# Editing a minibinder against very short patch repair endonuclease

Our target is the very short patch repair endonuclease from Alphaproteobacteria.

Here is its sequence: MVDIVSPEKRSKMMAGISGKNTKPELIVRRILHSQGFRYRLHDKSLPGKPDIVLRKWNKVILVDGCFWHGHKDCAIFRLPKSRTEFWQAKIQNNIQRDQANIKLLVSEGWGIIRIWECATKGKTRISPQTMAEILKKSVTKNQAFAEVRGGPETIRT

And here is the minibinder we start from: QISKKDFPVAFEIKGYFFQVDVFDGEIEARLSDDPHVEDQNKGLTEEEIEEYKKEAIRIAKEQFKNE

Computed backbone of the complex, before any changes:
């Protein structure tokens, strides 16, 4: 009797356990793949083990959840009402570690594209076509840092 | 009816973190890992994860049912 869990389903099960391959991350990867970009995933040799690495373009893409990364001025980032001080301390620590990792990546010569979860879902979601255009431009443009968020001003440098 | 402006919310269930969110009109729960901690969920089976996701959804629905 063959395994009743397909390789694809088993991969999704492992992603749910480890917290890698999040839904926003999969959306971004599908768009990059459809545009013919080649990339590596979760490169442990780089500061912060960035989600997506495009070595041809010297770019890393960070696909950051708005909650755990404390996205400022974001409607979908809310501190829990229960144990608020505990959560605030965890989120602040993560923000500091994010900033340190970004600085290290830039100092090593990487261009960074930070894509917030709010750009991929909910009321502030940007369309897949618009996201594809933003990603193509951001990957091929020579710049150190680009930030993509949901809402009226989707790209910041 | 569940209001989108009350999501996402986070819960701790048995020491593990979950987020409940609304995506394309459907309420969903997911295990919510601290991005700077590896292997934090090694002790959970898929069955336990699904059980806790259902519990997180149930709590979120009850919390906002009275709005």
């Amino acid at each position: 009797m063959v395994d009743i869990v397909s390789p694809e389903k088993r991969s999704k099960m492992m992603a749910g356990i480890s917290g890698k391959n999040t839904k926003p991350e999969l959306i971004v990867r599908r768009i990059l793949h459809s545009q013919g970009f080649r990339y590596r995933l979760h490169d442990k040799s780089l500061p912060g083990k960035p989600d997506i690495v495009l070595r041809k373009w010297n770019k890393v893409i960070l696909v950051d959840g708005c909650f755990w990364h404390g996205h400022k001025d974001c409607a979908i980032f809310r501190l829990p009402k229960s144990r608020t001080e505990f959560w605030q301390a965890k989120i602040q620590n993560n923000i500091q570690r994010d900033q340190a990792n970004i600085k290290l990546l830039v100092s090593e010569g990487w261009g960074i594209i930070r894509i917030w979860e709010c750009a991929t879902k909910g009321k502030t979601r940007i369309s897949p076509q618009t996201m594809a255009e933003i990603l193509k431009k951001s990957v091929t443009k020579n710049q150190a840092f680009a930030e993509v968020r949901g809402g009226p001003e989707t790209i910041r440098t | 009816q569940i209001s989108k402006k009350d999501f996402p919310v986070a819960f701790e269930i048995k020491g593990y973190f979950f987020q409940v969110d609304v995506f394309d009109g459907e309420i969903e729960a997911r295990l919510s890992d601290d991005p700077h901690v590896e292997d934090q969920n090694k002790g959970l089976t898929e069955e336990e994860i699904e059980e806790y996701k259902k519990e997180a959804i149930r709590i979120a629905k009850e919390q906002f049912k009275n709005e």

Every structure and every effect on binding that follows is computed, and none has been tested by experiment.

## 1. Gln19Trp

Let's begin in the binder's second strand. Gln19Trp versus the starting design, in predicted binding: advantage to the starting design. The edit trades a polar amide for a bulky aromatic ring, but neither version settles into a reliable position on the target, so we have no contacts to explain the difference. The starting sequence remains our working design, the one we edit next.

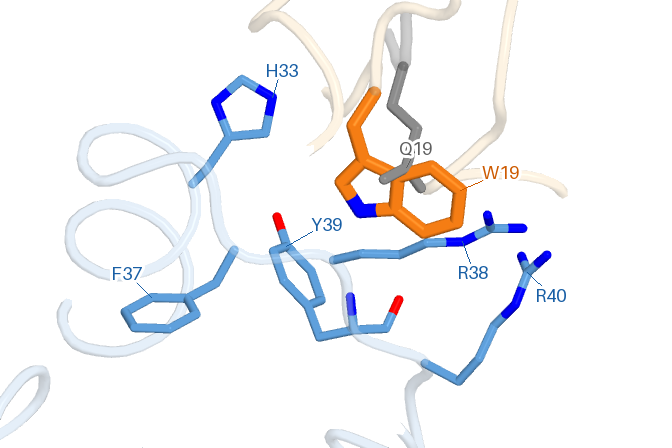
Gln19Trp near target His33, Phe37, Arg38, Tyr39 and Arg40, with the old binder laid onto the new pose, the old side chain gray, the new one orange and target residues blue. Dashes in these pictures mark polar contacts in a single prediction; the text counts only contacts that most of the models share.

## 2. Ser32Thr

It seems that Ser32Thr, placed in a loop of the working design, is highly favorable to predicted binding. Where we had no dependable placement, the binder now docks, with Thr32 resting against the target's Trp68. Threonine keeps serine's hydroxyl and adds a methyl group, which plausibly suits the broad tryptophan ring, although so small a contact hardly explains the whole gain. We carry Thr32 forward.

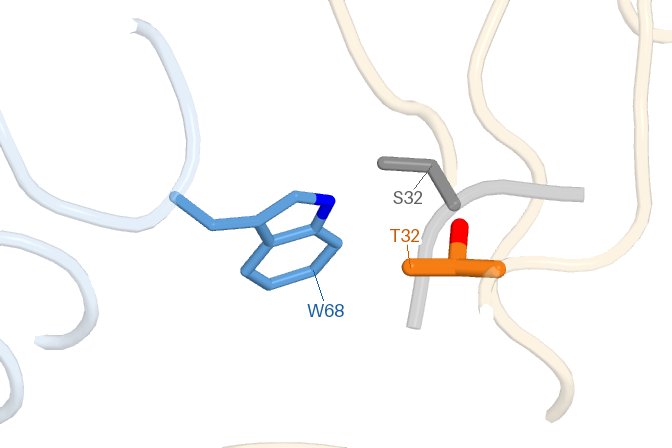
Ser32Thr beside the target's Trp68.

## 3. Glu28Lys

For binding to the target, Glu28Lys is predicted to be neutral. Here in the third strand, glutamate only grazes the target's Asn21. Lysine leans on it more fully, while the binder's Glu26 loses its contact with target Lys20. Perhaps these small changes offset each other, or perhaps this edge contributes little. We keep Glu28.

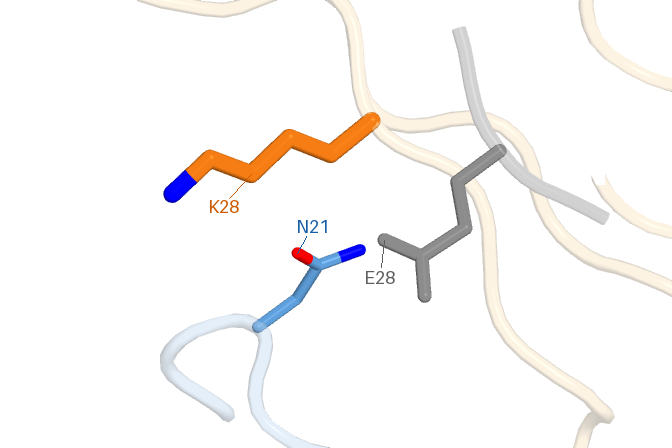
Glu28Lys beside the target's Asn21.

## 4. Asp24Glu

Asp24Glu versus the working design, in modeled binding: a tie. This loop aspartate forms a salt bridge with the target's Arg125. Glutamate, one carbon longer, preserves the bridge and also reaches target Gly122. Meanwhile, the binder's Asp6 exchanges its salt bridge to target Lys123 for simple packing. The extra reach brings no clear net benefit, so Asp24 stays.

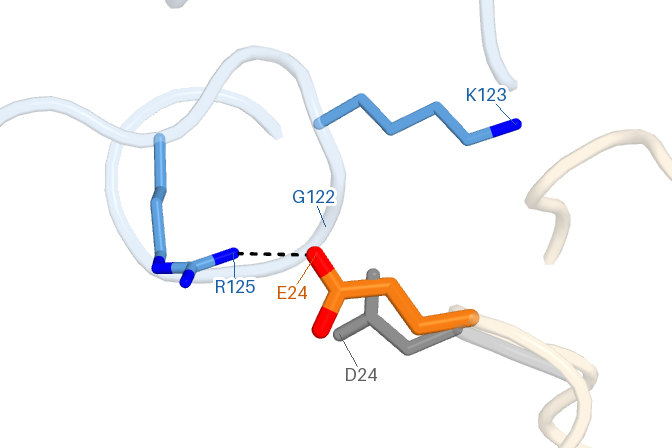
Asp24Glu with target Gly122, Lys123 and Arg125, the old binder laid onto the new pose.

## 5. Lys5Glu and Asp6Ile

It seems that Lys5Glu and Asp6Ile, placed together in the opening loop, are strongly unfavorable to predicted binding. You might expect relief from removing Lys5, which sits near the target's similarly charged Arg78, but Glu5 merely brushes target Lys123. And look at what Asp6 provides: a salt bridge to that lysine and a hydrogen bond to its backbone. Isoleucine's side chain can make neither, and retains only the contact with target Gly122.

The binder's Lys4 and Asp24 also lose their polar links to target Lys123 and Arg125. Losing the aspartate is a plausible cause, but we cannot separate the edits. We keep neither.

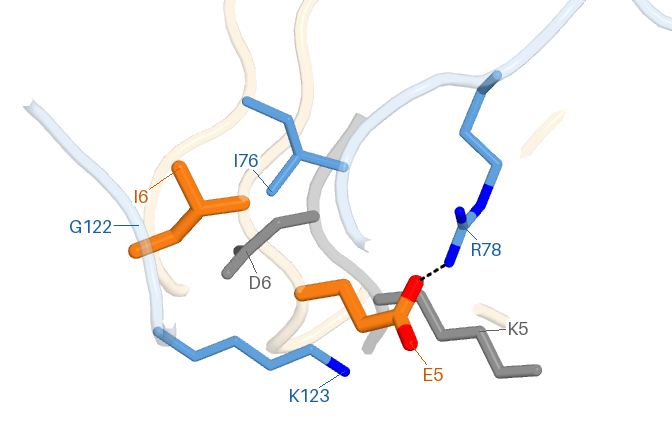
Lys5Glu and Asp6Ile with target Ile76, Arg78, Gly122 and Lys123.

## 6. Glu12Trp and Val37Trp

For binding to the target, Glu12Trp with Val37Trp is predicted to be severely detrimental. In the working design, Glu12 on the first strand pairs with the target's Arg83, and the loop residue Val37 lies against target Trp68. With both tryptophans, the binder has no trustworthy placement. Crowding or the lost charge pair could be responsible; this design alone cannot tell us which. Both edits are dropped.

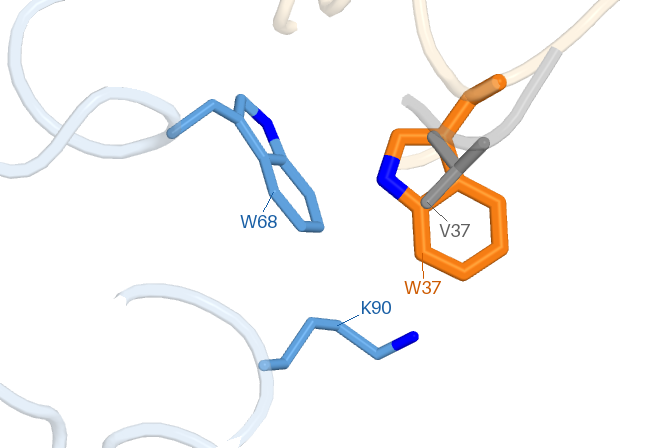
Val37Trp with the target's Trp68 and Lys90.

## 7. Glu28Ala and Phe64His

Glu28Ala plus Phe64His versus the working design, in predicted binding: a large advantage to the working design. Phe64, on the binder's helix, lies along the target's Arg78 and Lys81, whose long side chains offer nonpolar surface beneath their charged tips. Histidine is smaller and more polar, and the variant no longer docks convincingly. Since Glu28 hardly meets the target and tolerates lysine, suspicion falls on position 64, though neither edit is isolated. We leave both behind.

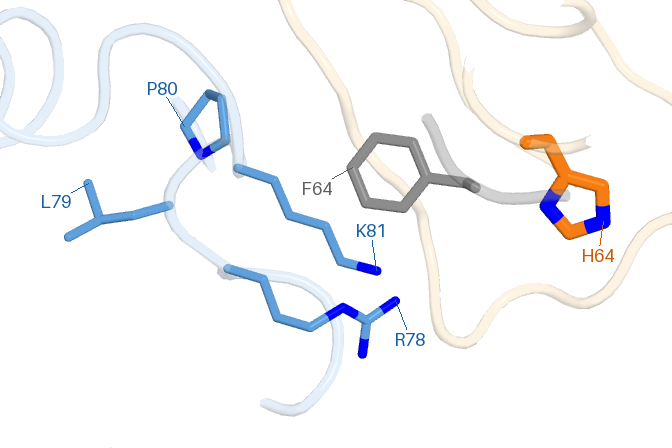
Phe64His with target Arg78, Leu79, Pro80 and Lys81.

## 8. Glu67Gln

It seems that Glu67Gln, at the very end of the binder chain, is very unfavorable to modeled binding. Glutamate forms salt bridges with the target's Arg78 and Lys81. Glutamine has nearly the same shape without the charge, and holds no lasting contact. The opening loop is disturbed too, with binder Lys4 losing its backbone hydrogen bond to target Lys123. We can infer that the negative charge helps seat the binder on this basic patch. Glu67 stays.

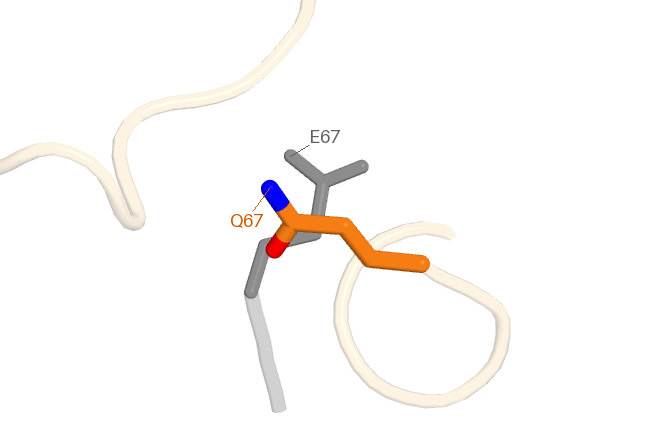
Glu67Gln, with the old binder laid onto the new pose and no target residue near enough to draw.

## 9. Val37Phe and Gln63Glu

For binding to the target, Val37Phe with Gln63Glu is computed to be highly detrimental. Val37 normally touches target Trp68, while Gln63, on the helix, hydrogen-bonds to target Ser82 and the backbone of Lys81. After the edits, we have no reliable complex to inspect. Phenylalanine may be too large, and glutamate cannot donate hydrogen bonds as glutamine's amide does. Either could matter, and neither is carried forward.

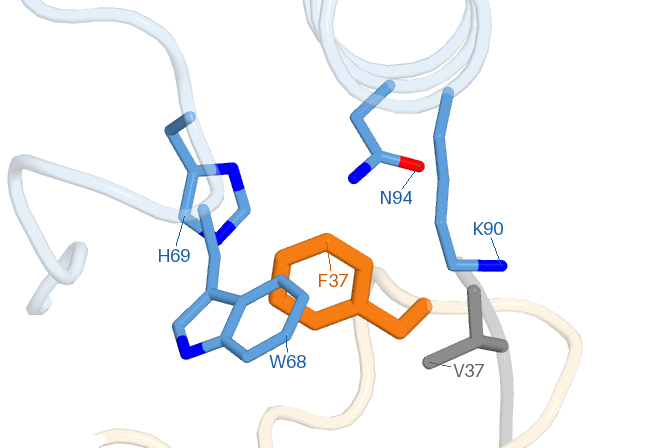
Val37Phe with target Trp68, His69, Lys90 and Asn94.

## 10. Lys4Tyr and Asp6Asn

Lys4Tyr plus Asp6Asn versus the working design, in predicted binding: advantage to the working design, by a wide margin. Both original loop residues hold the target's Lys123. Now Tyr4 finds no stable partner, and Asn6 only skims target Arg78 and Lys81. The binder's Phe7 also comes away from Arg78. Again a large loss accompanies the removal of Asp6, but again another edit clouds the cause. The working design stands.

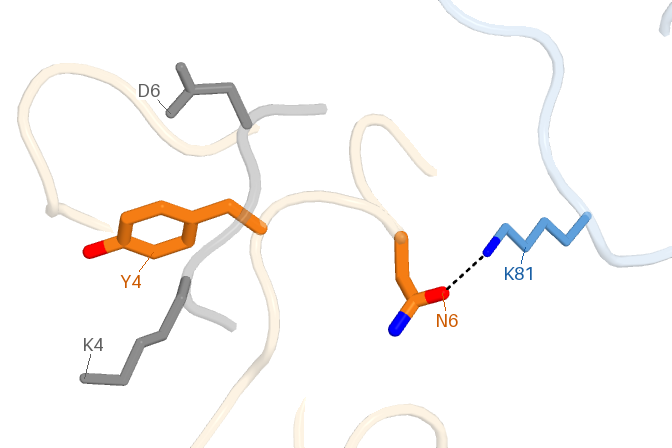
Lys4Tyr and Asp6Asn with target Lys81, the old binder laid onto the new pose.

## 11. Glu12Trp

It seems that Glu12Trp, placed alone in the working design, is sharply unfavorable to predicted binding. We give up the salt bridge to the target's Arg83, and the binder's placement becomes uncertain. There are aromatic target residues nearby, but evidently that does not guarantee a home for another ring. So this edit is enough to produce the kind of loss seen in design 6, leaving the effect of Val37Trp unknown. We retain Glu12.

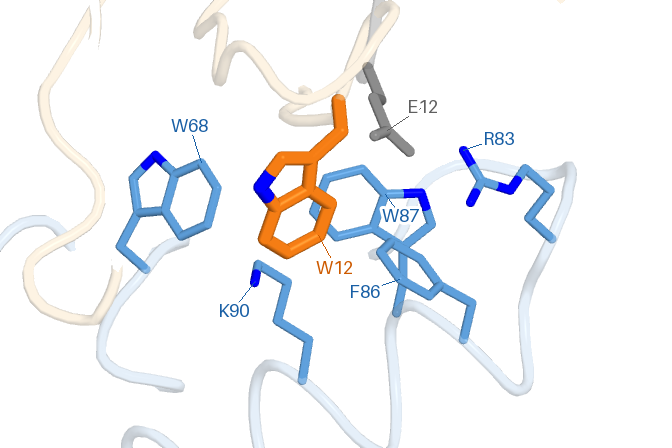
Glu12Trp laid onto the earlier design's pose, with target Trp68, Arg83, Phe86, Trp87 and Lys90.

## 12. Glu12Gln

For binding to the target, Glu12Gln is predicted to be strongly detrimental. Glutamine still reaches the target's Arg83, but the salt bridge becomes a hydrogen bond. Other contacts slip: binder Pro8 leaves target Phe67, and binder Lys4 and Gln63 lose their backbone hydrogen bonds to the target. Bulk cannot explain this one. It suggests that this particular working design relies on the charge pair to stay seated, and we keep the glutamate.

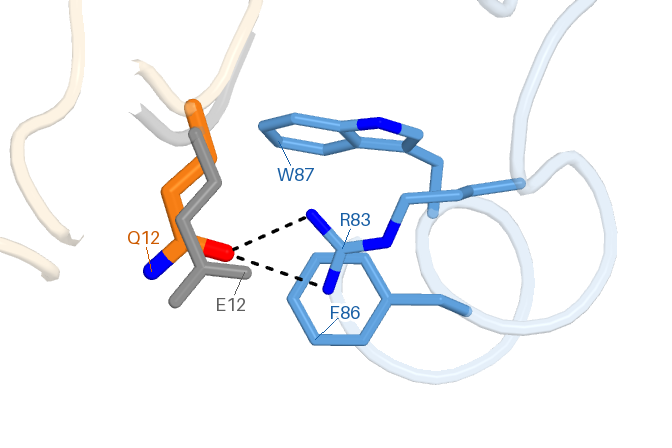
Glu12Gln with target Arg83, Phe86 and Trp87.

## 13. His36Leu

His36Leu versus the working design, in modeled binding: advantage to the working design. This loop histidine nestles against the target's Asn94 and Arg97 and hydrogen-bonds to Arg97 and Asp98. Leucine preserves the packing but has no ring nitrogens for those bonds, and the binder's Asp34 also lets go of target His69. Filling the space appears to be insufficient on such a polar surface. His36 stays.

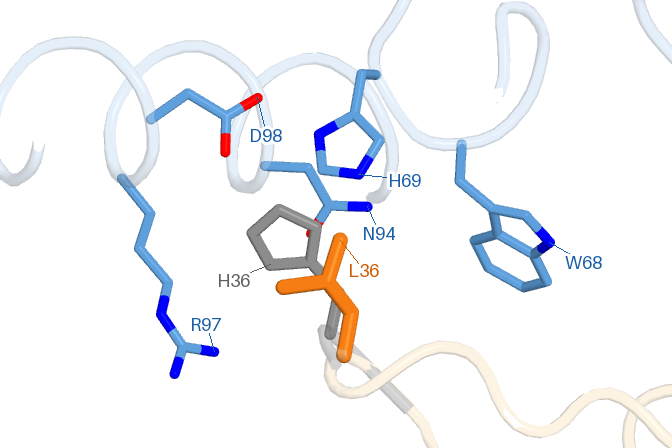
His36Leu with target Trp68, His69, Asn94, Arg97 and Asp98.

## 14. Pro8Val and Pro35Lys

It seems that Pro8Val and Pro35Lys, placed together in the working design, are favorable to predicted binding. Remember that proline has no backbone NH to donate. In the first strand, Val8 gives up proline's contact with target Glu117 but still touches Phe67 and Ile76, and now makes backbone-to-backbone hydrogen bonds with target Ile76 and Arg78.

Over in the loop, Pro35 has no consistent partner, whereas Lys35 forms a salt bridge with target Asp51 and hydrogen-bonds to the backbone of target Gly48 and Lys49. Some contacts go, including the bridge from binder Asp24 to target Arg125. Both edits look useful, and we cannot divide the credit. Both join Thr32 in the working design.

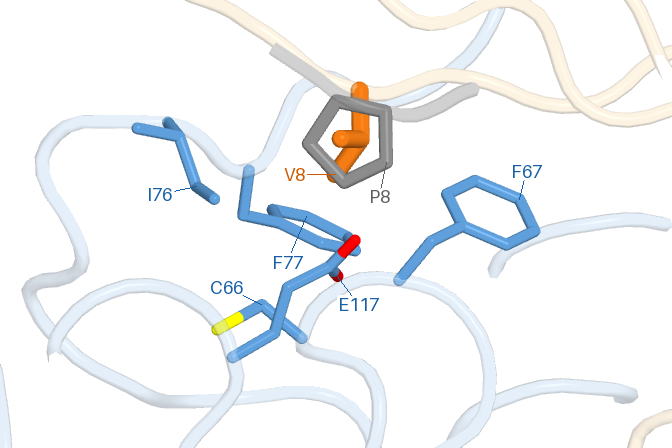
Pro8Val with target Cys66, Phe67, Ile76, Phe77 and Glu117.

## 15. Phe7Lys

For binding to the target, Phe7Lys is expected to be neutral. This first-strand phenylalanine touches the target's Ile76 and Arg78. Lysine keeps only the Arg78 contact, presumably through its hydrocarbon stem. On the helix, binder Gln63 trades its hydrogen bond with target Ser82 for one with the backbone of Leu79. The ring appears dispensable, but with nothing gained, we keep Phe7.

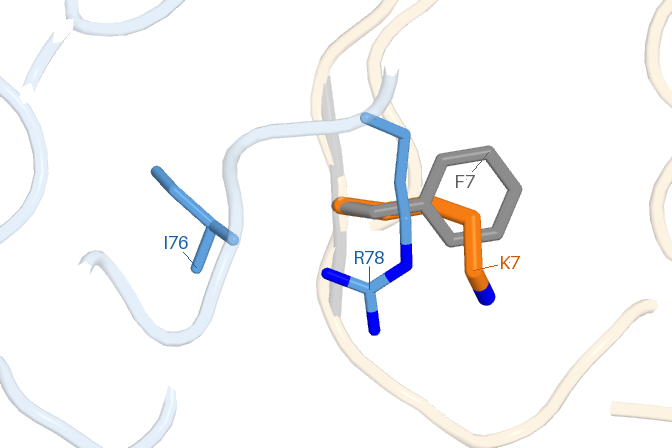
Phe7Lys with the target's Ile76 and Arg78.

## 16. Lys4Arg and Glu12Arg

Lys4Arg plus Glu12Arg versus the working design, in predicted binding: a tie. Arg4 loses the backbone hydrogen bond to target Lys123 and scarcely reaches it. Arg12 replaces the salt bridge to target Arg83 with a close approach of positive charges.

After designs 11 and 12, that should surprise us, and the contacts do not explain it. Perhaps Val8 and Lys35 now hold the binder well enough to make Glu12 less important, although the accompanying edit complicates the comparison. We adopt neither arginine.

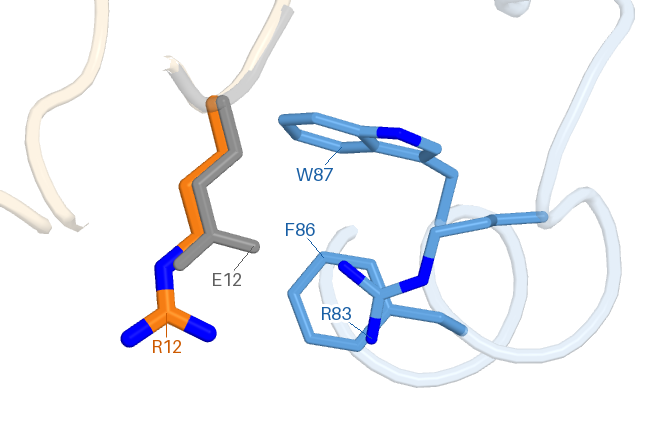
Glu12Arg with target Arg83, Phe86 and Trp87.

## 17. Val8Tyr

It seems that Val8Tyr, placed in the working design, is unfavorable to computed binding. Tyrosine preserves the strand's backbone pairing, hydrogen-bonds to target Glu117 and reaches Lys121. However, it gives up valine's contact with target Phe67, and binder Lys35 loses its bond to the backbone of target Lys49. A compact fit against Phe67 may be worth more than the new polar contact. Val8 stays.

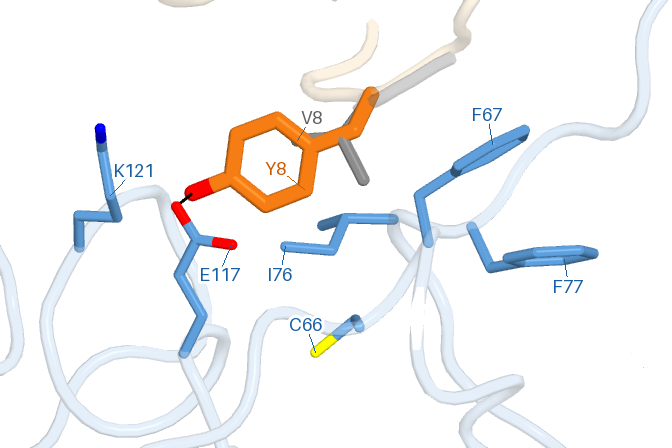
Val8Tyr with target Cys66, Phe67, Ile76, Phe77, Glu117 and Lys121.

## 18. Phe7Leu

For binding to the target, Phe7Leu is predicted to be neutral. Like lysine at this strand position, leucine stays against the target's Arg78 and gives up Ile76. Aromatic, charged and aliphatic side chains thus fare similarly, suggesting that some hydrocarbon alongside Arg78 is sufficient. We retain Phe7.

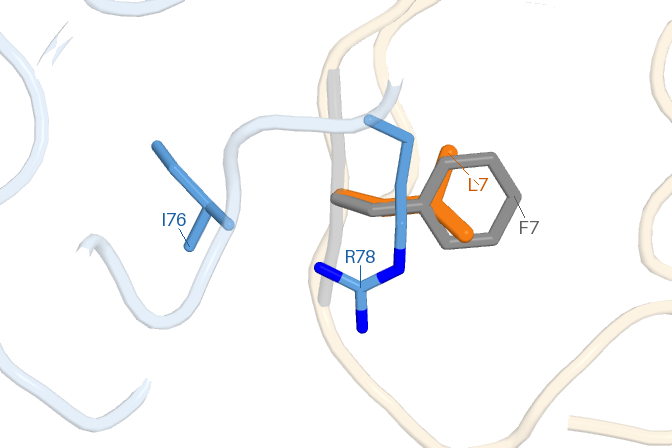
Phe7Leu with the target's Ile76 and Arg78.

## What this target wants from a binder

Our best design overall is design 14, carrying Pro8Val, Ser32Thr and Pro35Lys. Its predicted binding is far better than that of the start, and its interface is modeled with confidence.

Here is its sequence: QISKKDFVVAFEIKGYFFQVDVFDGEIEARLTDDKHVEDQNKGLTEEEIEEYKKEAIRIAKEQFKNE

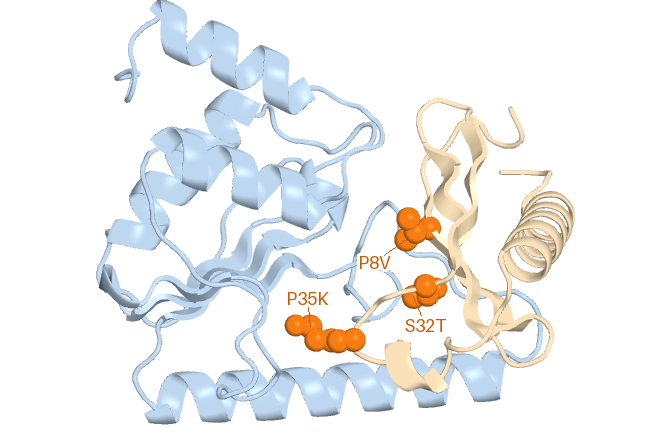
The whole final complex, with the target pale blue, the binder pale orange and side chains that differ from the start as orange spheres.

So what do the predictions favor? First, compact side chains against the target's aromatic surface: binder Thr32 and Val37 at Trp68, and binder Val8 at Phe67, with its backbone free to pair with target Ile76 and Arg78. The binder's Ala10, Phe17 and Gln19 also meet Trp68, though we have not varied them in a docked design.

Around that center, the predictions favor matched polar partners: an acid at binder position 67 for target Arg78, and a hydrogen-bonding histidine at 36 for target Arg97 and Asp98. Paired edits lend more tentative support to an acid at 6 for target Lys123, a lysine at 35 for target Asp51, and glutamine at 63 and phenylalanine at 64 beside target Lys81. Binder Glu12, facing target Arg83, matters greatly before the prolines are replaced and apparently less afterward.

Binder positions 7, 24 and 28 offer some freedom. What the predictions advise against is neutralizing the anchoring acids, making position 36 purely hydrophobic, and putting a large aromatic ring at 8, at 12, or possibly at 19 and 37.